Engineer: The target is a LysR family transcriptional regulator from Gammaproteobacteria.

Target sequence: MIQLHDVDLKLLRVFTTIVRCGGFSAAQAALNAGQSTISEQMTHLETRLGVKLCQRGRSGFRLTEQGVAIHEATLRLLSAVV

Starting minibinder: DEILDAARSIFEEAIGEEFESIKEMMQAVDERAERAAERLARESGMSREEISALIELTAIAMILYYMNRRRQ

Structure prediction before any mutation:
């Protein structure tokens, strides 16, 4: 993983918002973005990290085990940044 | 640079250990990241908490990437 940039923080904020809202569709208003844009941003973040964070299925949105770990670390980072 | 170096050191130590769970791995990384952050905070305008969180996130991402490739 390389040095974090403003773009990386934006993608991490998208991730935490999706989790907080409970899904990609539910997060649209908070992110002021369409579902396809949000999905692309999440794919971008997963590619940069090299791990799958989210699962989408018939039962809805879920975090992977790796997604839980990254989410916890991300919350600590975002609460520390002004 | 120094944050990346600290994260890489934590990663190298972690892949030499046998963790029973991702939660166990995260606890070990958190402790090591806090120690590294204490050393680095004296030289940076960033808070110790911010440095620790950056090191932690970076190291966790490296470890999870490594573990995922081994599962192939």
């Amino acid at each position: 993983m390389i040095q974090l940039h403003d773009v990386d923080l934006k993608l991490l904020r998208v991730f935490t918002t999706i989790v907080r809202c409970g899904g990609f569709s539910a997060a649209q208003a908070a992110l002021n973005a369409g579902q396809s844009t949000i999905s692309e941003q999440m794919t971008h973040l997963e590619t940069r990290l090299g791990v799958k964070l989210c699962q989408r299925g018939r039962s809805g949105f879920r975090l992977t085990e790796q997604g839980v770990a990254i989410h916890e670390a991300t919350l600590r980072l975002l609460s520390a940044v002004v | 640079d120094e944050i990346l170096d600290a994260a890489r050191s934590i990663f190298e130590e972690a892949i030499g250990e046998e963790f029973e769970s991702i939660k166990e791995m995260m606890q070990a990384v958190d402790e090591r990241a806090e120690r590294a952050a204490e050393r680095l905070a004296r030289e940076s305008g960033m808070s110790r908490e911010e440095i620790s969180a950056l090191i932690e996130l970076t190291a966790i991402a490296m470890i999870l990437y490594y573990m995922n490739r081994r599962r192939q």

Analyst: Every structure and change in binding here is computed, not measured.

Engineer: The first mutant is Thr58Trp, in the binder's third helix, where the threonine has no steady target contact. Is it predicted to bind better or worse than the starting design?

Analyst: Worse, so Thr58 stays. Trp58 reaches target Ile2, Leu4 and Leu49, but binder Leu57 loses its contact with target Ala73. The bulky ring may disturb the packing next door.

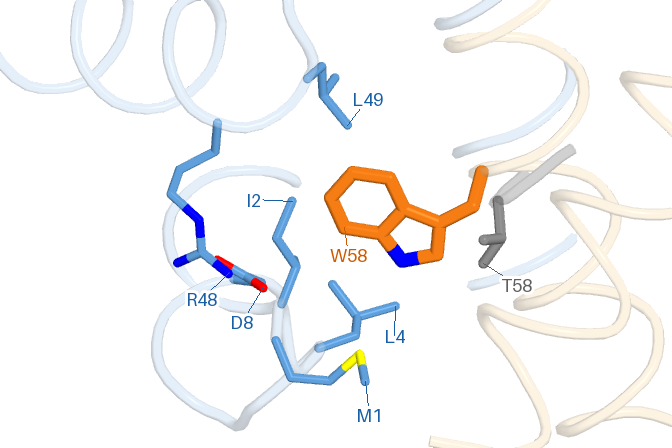
Thr58Trp near target Ile2, Leu4 and Leu49, with the old side chain gray, the new one orange and target residues blue. Here and below, any dashes link polar atoms that lie close in one sampled model; a bond that most other predictions lack is treated as absent in the text.

Engineer: Binder Asp30, in helix 2, grazes target Arg76, while Ala53, in helix 3, rests against target Arg76 and Leu77. Does Asp30Phe with Ala53Arg tighten predicted binding?

Analyst: No, it is predicted to be far weaker, with no reliable bound structure. Arginine may crowd the alanine's site and repel target Arg76, but either substitution could be responsible.

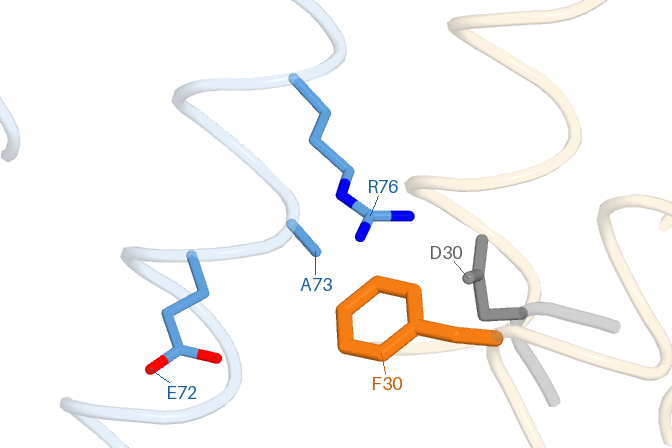
Asp30Phe, overlaid on the earlier pose, with target Glu72, Ala73 and Arg76.

Engineer: How would you classify Asp1Met with Tyr65Ala? Asp1, at the binder's tip, brushes target Gln3, and Tyr65, in helix 3, lies against target Gly50.

Analyst: Affinity-reducing, by prediction. Met1 finds no steady partner, while Ala65 still meets target Gly50. Losing the aspartate's polar group or the tyrosine's ring might matter, but this pair cannot separate them.

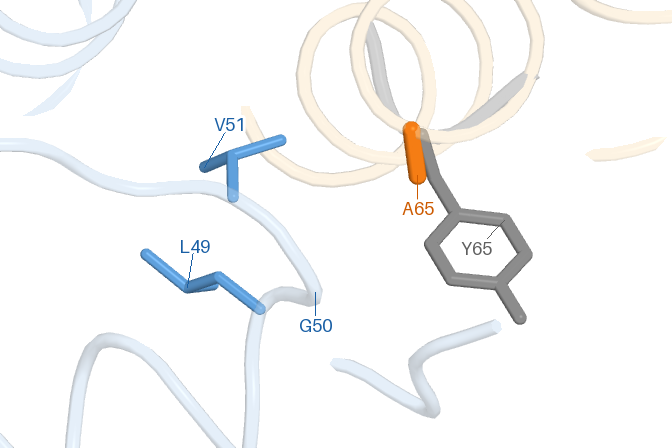
Tyr65Ala beside target Leu49, Gly50 and Val51.

Engineer: Binder Leu54, in helix 3, sits against target Leu4 and Leu77. With Leu54Glu, is binding predicted to drop?

Analyst: Yes, steeply, and no dependable pose emerges. The likely cause is a charge placed between two leucines, which cannot compensate it for the water it sheds.

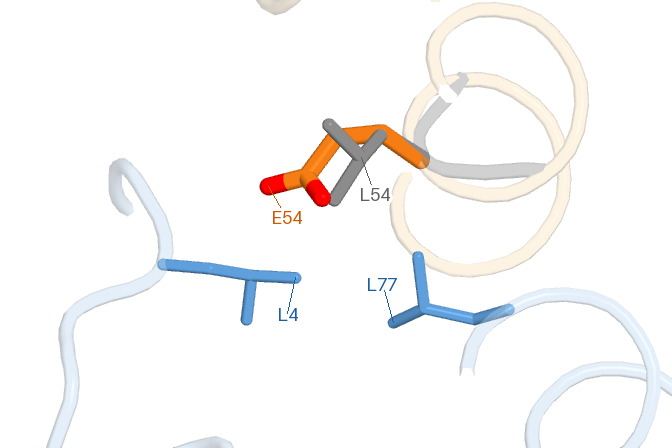
Leu54Glu, overlaid on the earlier pose, with target Leu4 and Leu77.

Engineer: Take Leu54Tyr at that same site, together with Leu57Val. Binder Leu57, one turn along, contacts target Leu12, Ile70 and Ala73. Better or worse?

Analyst: Predicted binding is far worse, and the binder's placement is uncertain. Tyrosine may be too large and valine too short for this nonpolar patch, though their shares of the loss are unknown.

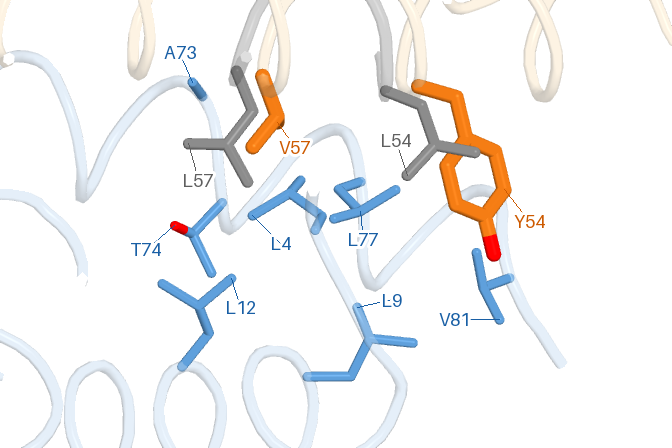
Leu54Tyr and Leu57Val with target Leu4, Leu12, Ala73 and Leu77.

Engineer: Does Leu57Met alone, replacing the leucine that meets target Leu12, Ile70 and Ala73, bind more tightly?

Analyst: No, it is expected to bind far less tightly, and there is no trustworthy complex to inspect. Methionine is also hydrophobic, so the site seems to depend on leucine's branched shape.

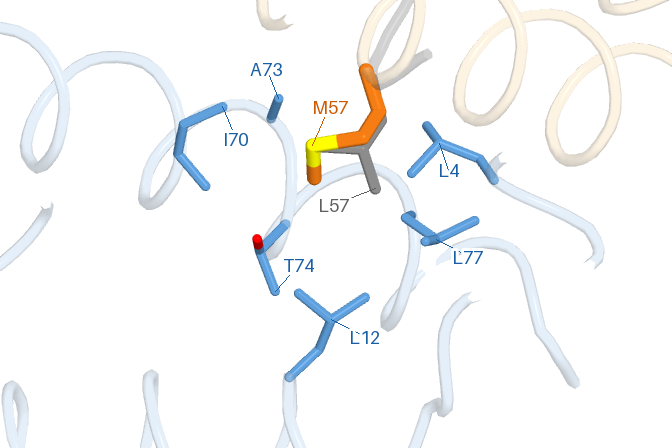
Leu57Met with target Leu4, Leu12, Ile70 and Ala73.

Engineer: Classify Leu57Gln with Leu64Tyr. Besides that same leucine, it replaces binder Leu64, farther along helix 3, which leans on target Gln66 and Ile70.

Analyst: Strongly affinity-reducing in the prediction, with no convincing pose. Glutamine brings a polar amide to a nonpolar site, and tyrosine adds bulk. Either could spoil the fit.

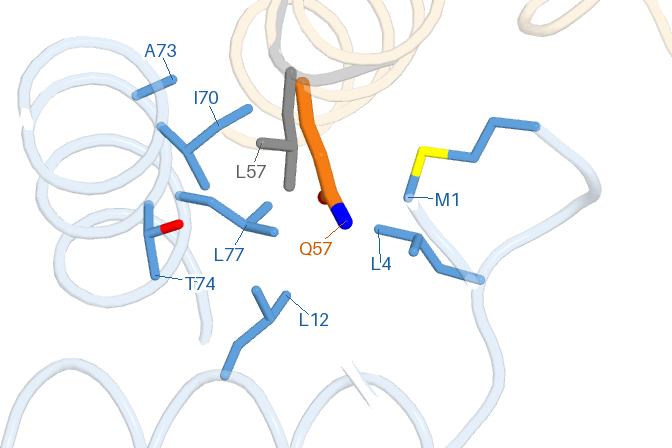
Leu57Gln, overlaid on the earlier pose, with target Leu12, Ile70 and Ala73.

Engineer: Suppose Thr58Ile replaces the binder threonine that lacks a steady partner. Is binding predicted to drop?

Analyst: No, it is predicted to stay about level, so the starting design remains the best so far. Ile58 contacts target Leu4. It seems easier to accommodate than tryptophan, but the added contact brings no clear benefit.

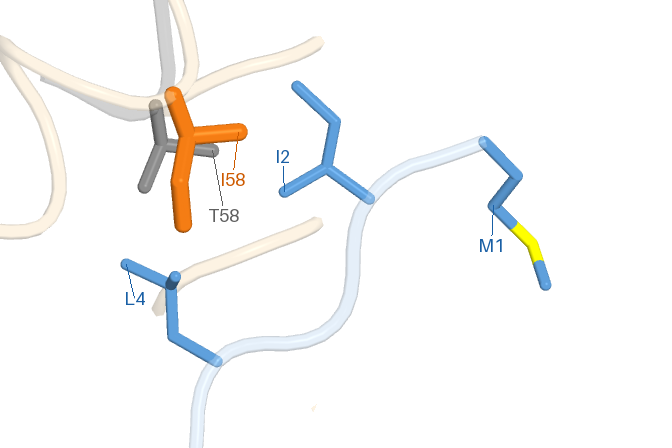
Thr58Ile with target Met1, Ile2 and Leu4.

Engineer: In helix 3, binder Leu64 meets target Gln66 and Ile70, and binder Asn68 skims target Gly50. Would Leu64Trp with Asn68Ser bind better or worse?

Analyst: Far worse, as modelled, and the binder cannot be placed with confidence. Tryptophan might overfill the leucine's space, while serine shortens a polar side chain. Neither effect is isolated.

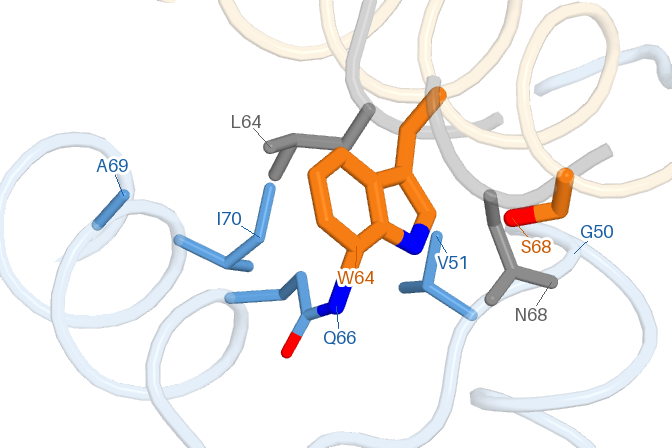
Leu64Trp and Asn68Ser with target Gly50, Gln66 and Ile70.

Engineer: On the same helix, binder Glu50 rests on target Val81, and binder Ala61 just reaches target Leu49 and Ile70. Does Glu50Gly with Ala61Asp bind more tightly?

Analyst: No, computed binding is much weaker, without a reliable pose. Glycine may loosen the helix, and aspartate would point a charge toward nonpolar residues. Both are plausible causes.

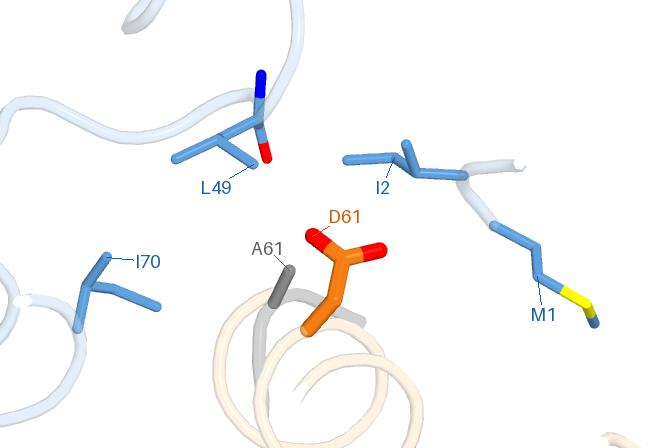
Ala61Asp with target Met1, Ile2, Leu49 and Ile70.

Engineer: How does Leu4Gln with Tyr65Ala classify? The binder's own Leu4, in helix 1, has no steady target contact, and its Tyr65 lies against target Gly50.

Analyst: Affinity-enhancing, by prediction, and both substitutions enter the best design so far. Gln4 contacts target Met1 and Gln3 and hydrogen-bonds to the backbone of target Ile2. Ala65 still meets target Gly50, and binder Ala61 settles against target Leu49. Since Tyr65Ala also appears in a mutant that fares worse, the glutamine is the more tempting explanation, but neither substitution is seen alone.

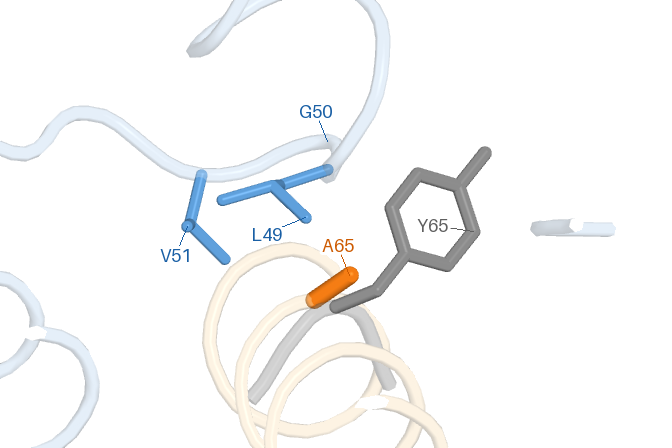
Tyr65Ala with target Leu49, Gly50 and Val51.

Engineer: In this new design, binder Asp30 has no steady target contact. If Asp30Arg is added, is binding predicted to drop?

Analyst: No, it is predicted to rise, and Arg30 is carried forward. It lies against target Arg76 despite their like charges, while binder Gln4 loses its packing with target Met1, and binder Ala61 with target Leu49. Arginines can stack, which may help, but the contacts do not fully explain the gain.

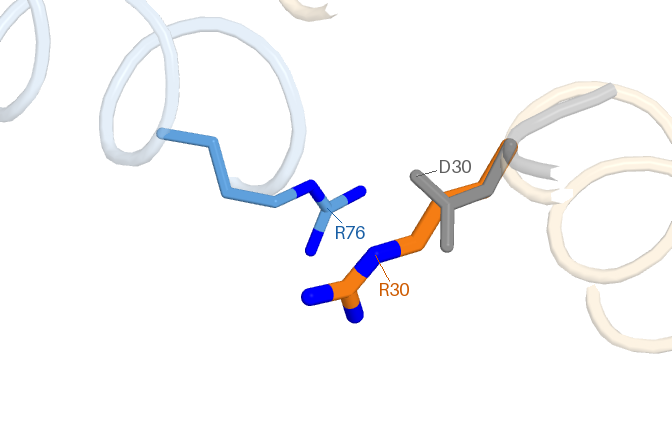
Asp30Arg with target Arg76.

Engineer: Binder Ile22, in helix 2, touches target Glu65, and binder Leu64 touches target Gln66 and Ile70. Is Ile22Val with Leu64Gln better or worse than the best design so far?

Analyst: Far worse in predicted binding, with no dependable complex. Both substitutions remove nonpolar surface, which could weaken packing at either site.

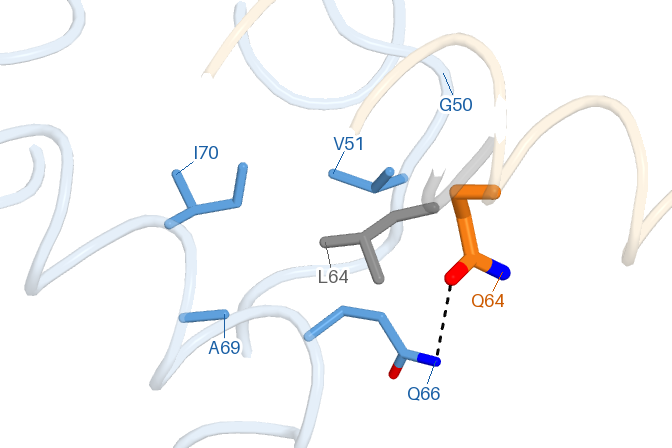
Leu64Gln with target Gln66, Ala69 and Ile70.

Engineer: In helix 3, binder Glu56 forms a salt bridge with target Arg76, and binder Thr58 now grazes target Ile2 and Leu4. Does Glu56Tyr with Thr58Ile bind more tightly?

Analyst: No, about as tightly in the prediction, so neither is kept. Tyr56 hydrogen-bonds to target Glu72 and lies against target Ala73 and Arg76, while Ile58 meets target Leu4. These contacts may roughly repay the lost salt bridge.

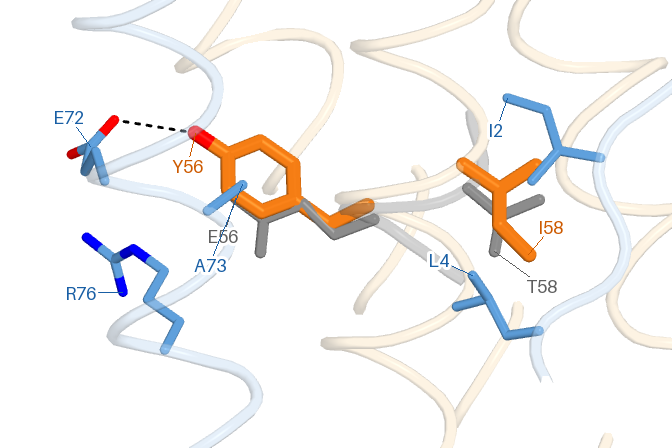
Glu56Tyr and Thr58Ile with target Leu4, Glu72, Ala73 and Arg76.

Engineer: Classify Leu57Ser. Binder Leu57 currently nestles among target Leu4, Leu12, Ile70 and Ala73.

Analyst: It is predicted to reduce affinity sharply. The binder adopts a different pose, where Ser57 only brushes target Ala69, Glu72, Ala73 and Arg76. A small polar side chain probably cannot fill the space that leucine fits.

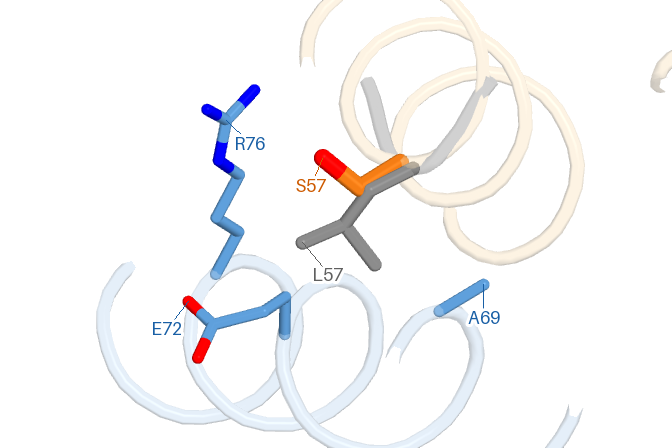
Leu57Ser, with the old binder overlaid on the new pose, near target Ala69, Glu72 and Arg76.

Engineer: Assume Ile22Ala, at the binder residue resting on target Glu65. Is binding predicted to drop?

Analyst: Yes, by a lot, leaving no credible pose. That contact alone hardly explains so large a loss, so the isoleucine may also support the binder's own fold.

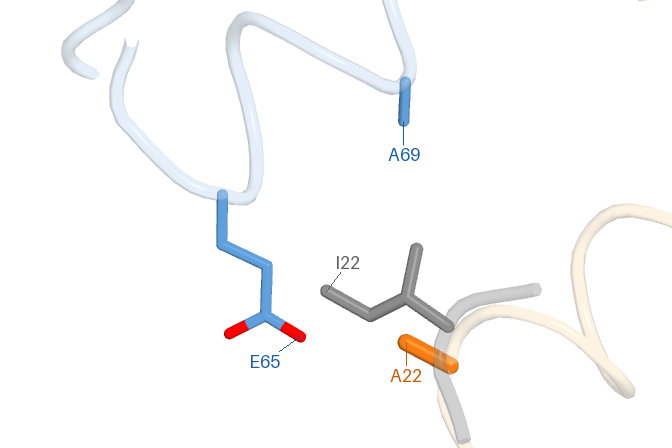
Ile22Ala with target Glu65 and Ala69.

Engineer: Binder Lys23, in helix 2, has no steady target contact, and binder Ala61 lightly touches target Ile2, Leu49 and Ile70. Would Lys23Arg with Ala61Ile bind better or worse?

Analyst: Better, by prediction, and both are kept. Arg23 forms a salt bridge with target Glu72, and Ile61 fits against target Ile2, Leu4, Leu49 and Ile70. Binder Asn68 gains a hydrogen bond to the backbone of target Gly50, although binder Leu57 and Ala65 lose their respective contacts with target Ile70 and Gly50. The charge pair, the fuller nonpolar packing or both may account for the gain.

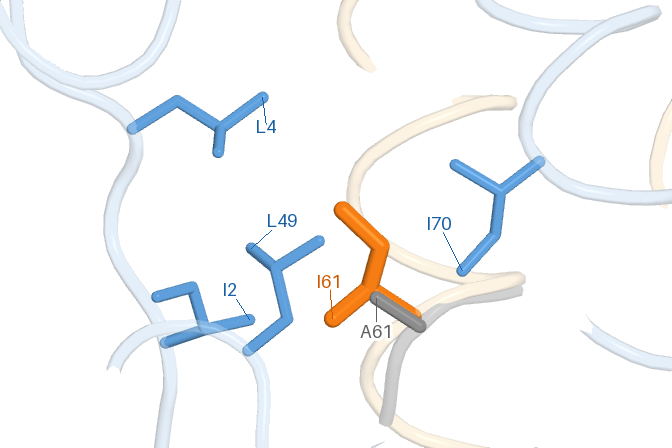
Ala61Ile with target Ile2, Leu4, Leu49 and Ile70.

Engineer: Which design is best overall?

Analyst: The one carrying Leu4Gln, Lys23Arg, Asp30Arg, Ala61Ile and Tyr65Ala. It is predicted to bind far better than the start, and its interface is modelled with confidence.

Final sequence: DEIQDAARSIFEEAIGEEFESIREMMQAVRERAERAAERLARESGMSREEISALIELTAIIMILAYMNRRRQ

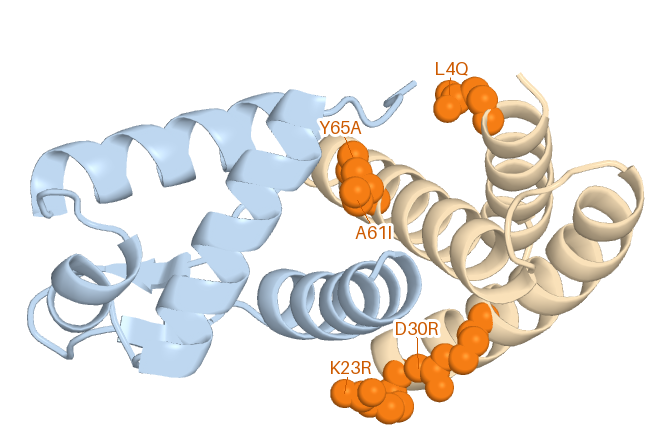
The whole final complex, with the target pale blue, the binder pale orange and side chains that differ from the start as orange spheres.

Engineer: What does this target want from a binder?

Analyst: The predictions favor a closely fitted nonpolar face on the binder's third helix. Its Ala53 and Leu54 meet target Leu77, its Leu57 meets target Leu4 and Ala73, and its Ile61 and Leu64 cover the area around target Ile70. Leucine at 57 has the firmest support, since even methionine fares badly. The evidence for positions 53, 61 and 64 comes only from paired substitutions. On helix 2, the binder's Ile22 is worth keeping against target Glu65.

Around that face, the favored design uses polar side chains. Binder Gln4 and Asn68 hydrogen-bond to the target's backbone, binder Arg23 pairs with target Glu72, and binder Glu56 and Arg30 both meet target Arg76. Position 56 appears to tolerate tyrosine, at least alongside Thr58Ile.

The predictions argue against putting charged or polar residues into the nonpolar face, cutting binder Ile22 down to alanine, or placing tryptophan at 58. As that position shows, touching more of the target does not by itself improve predicted binding.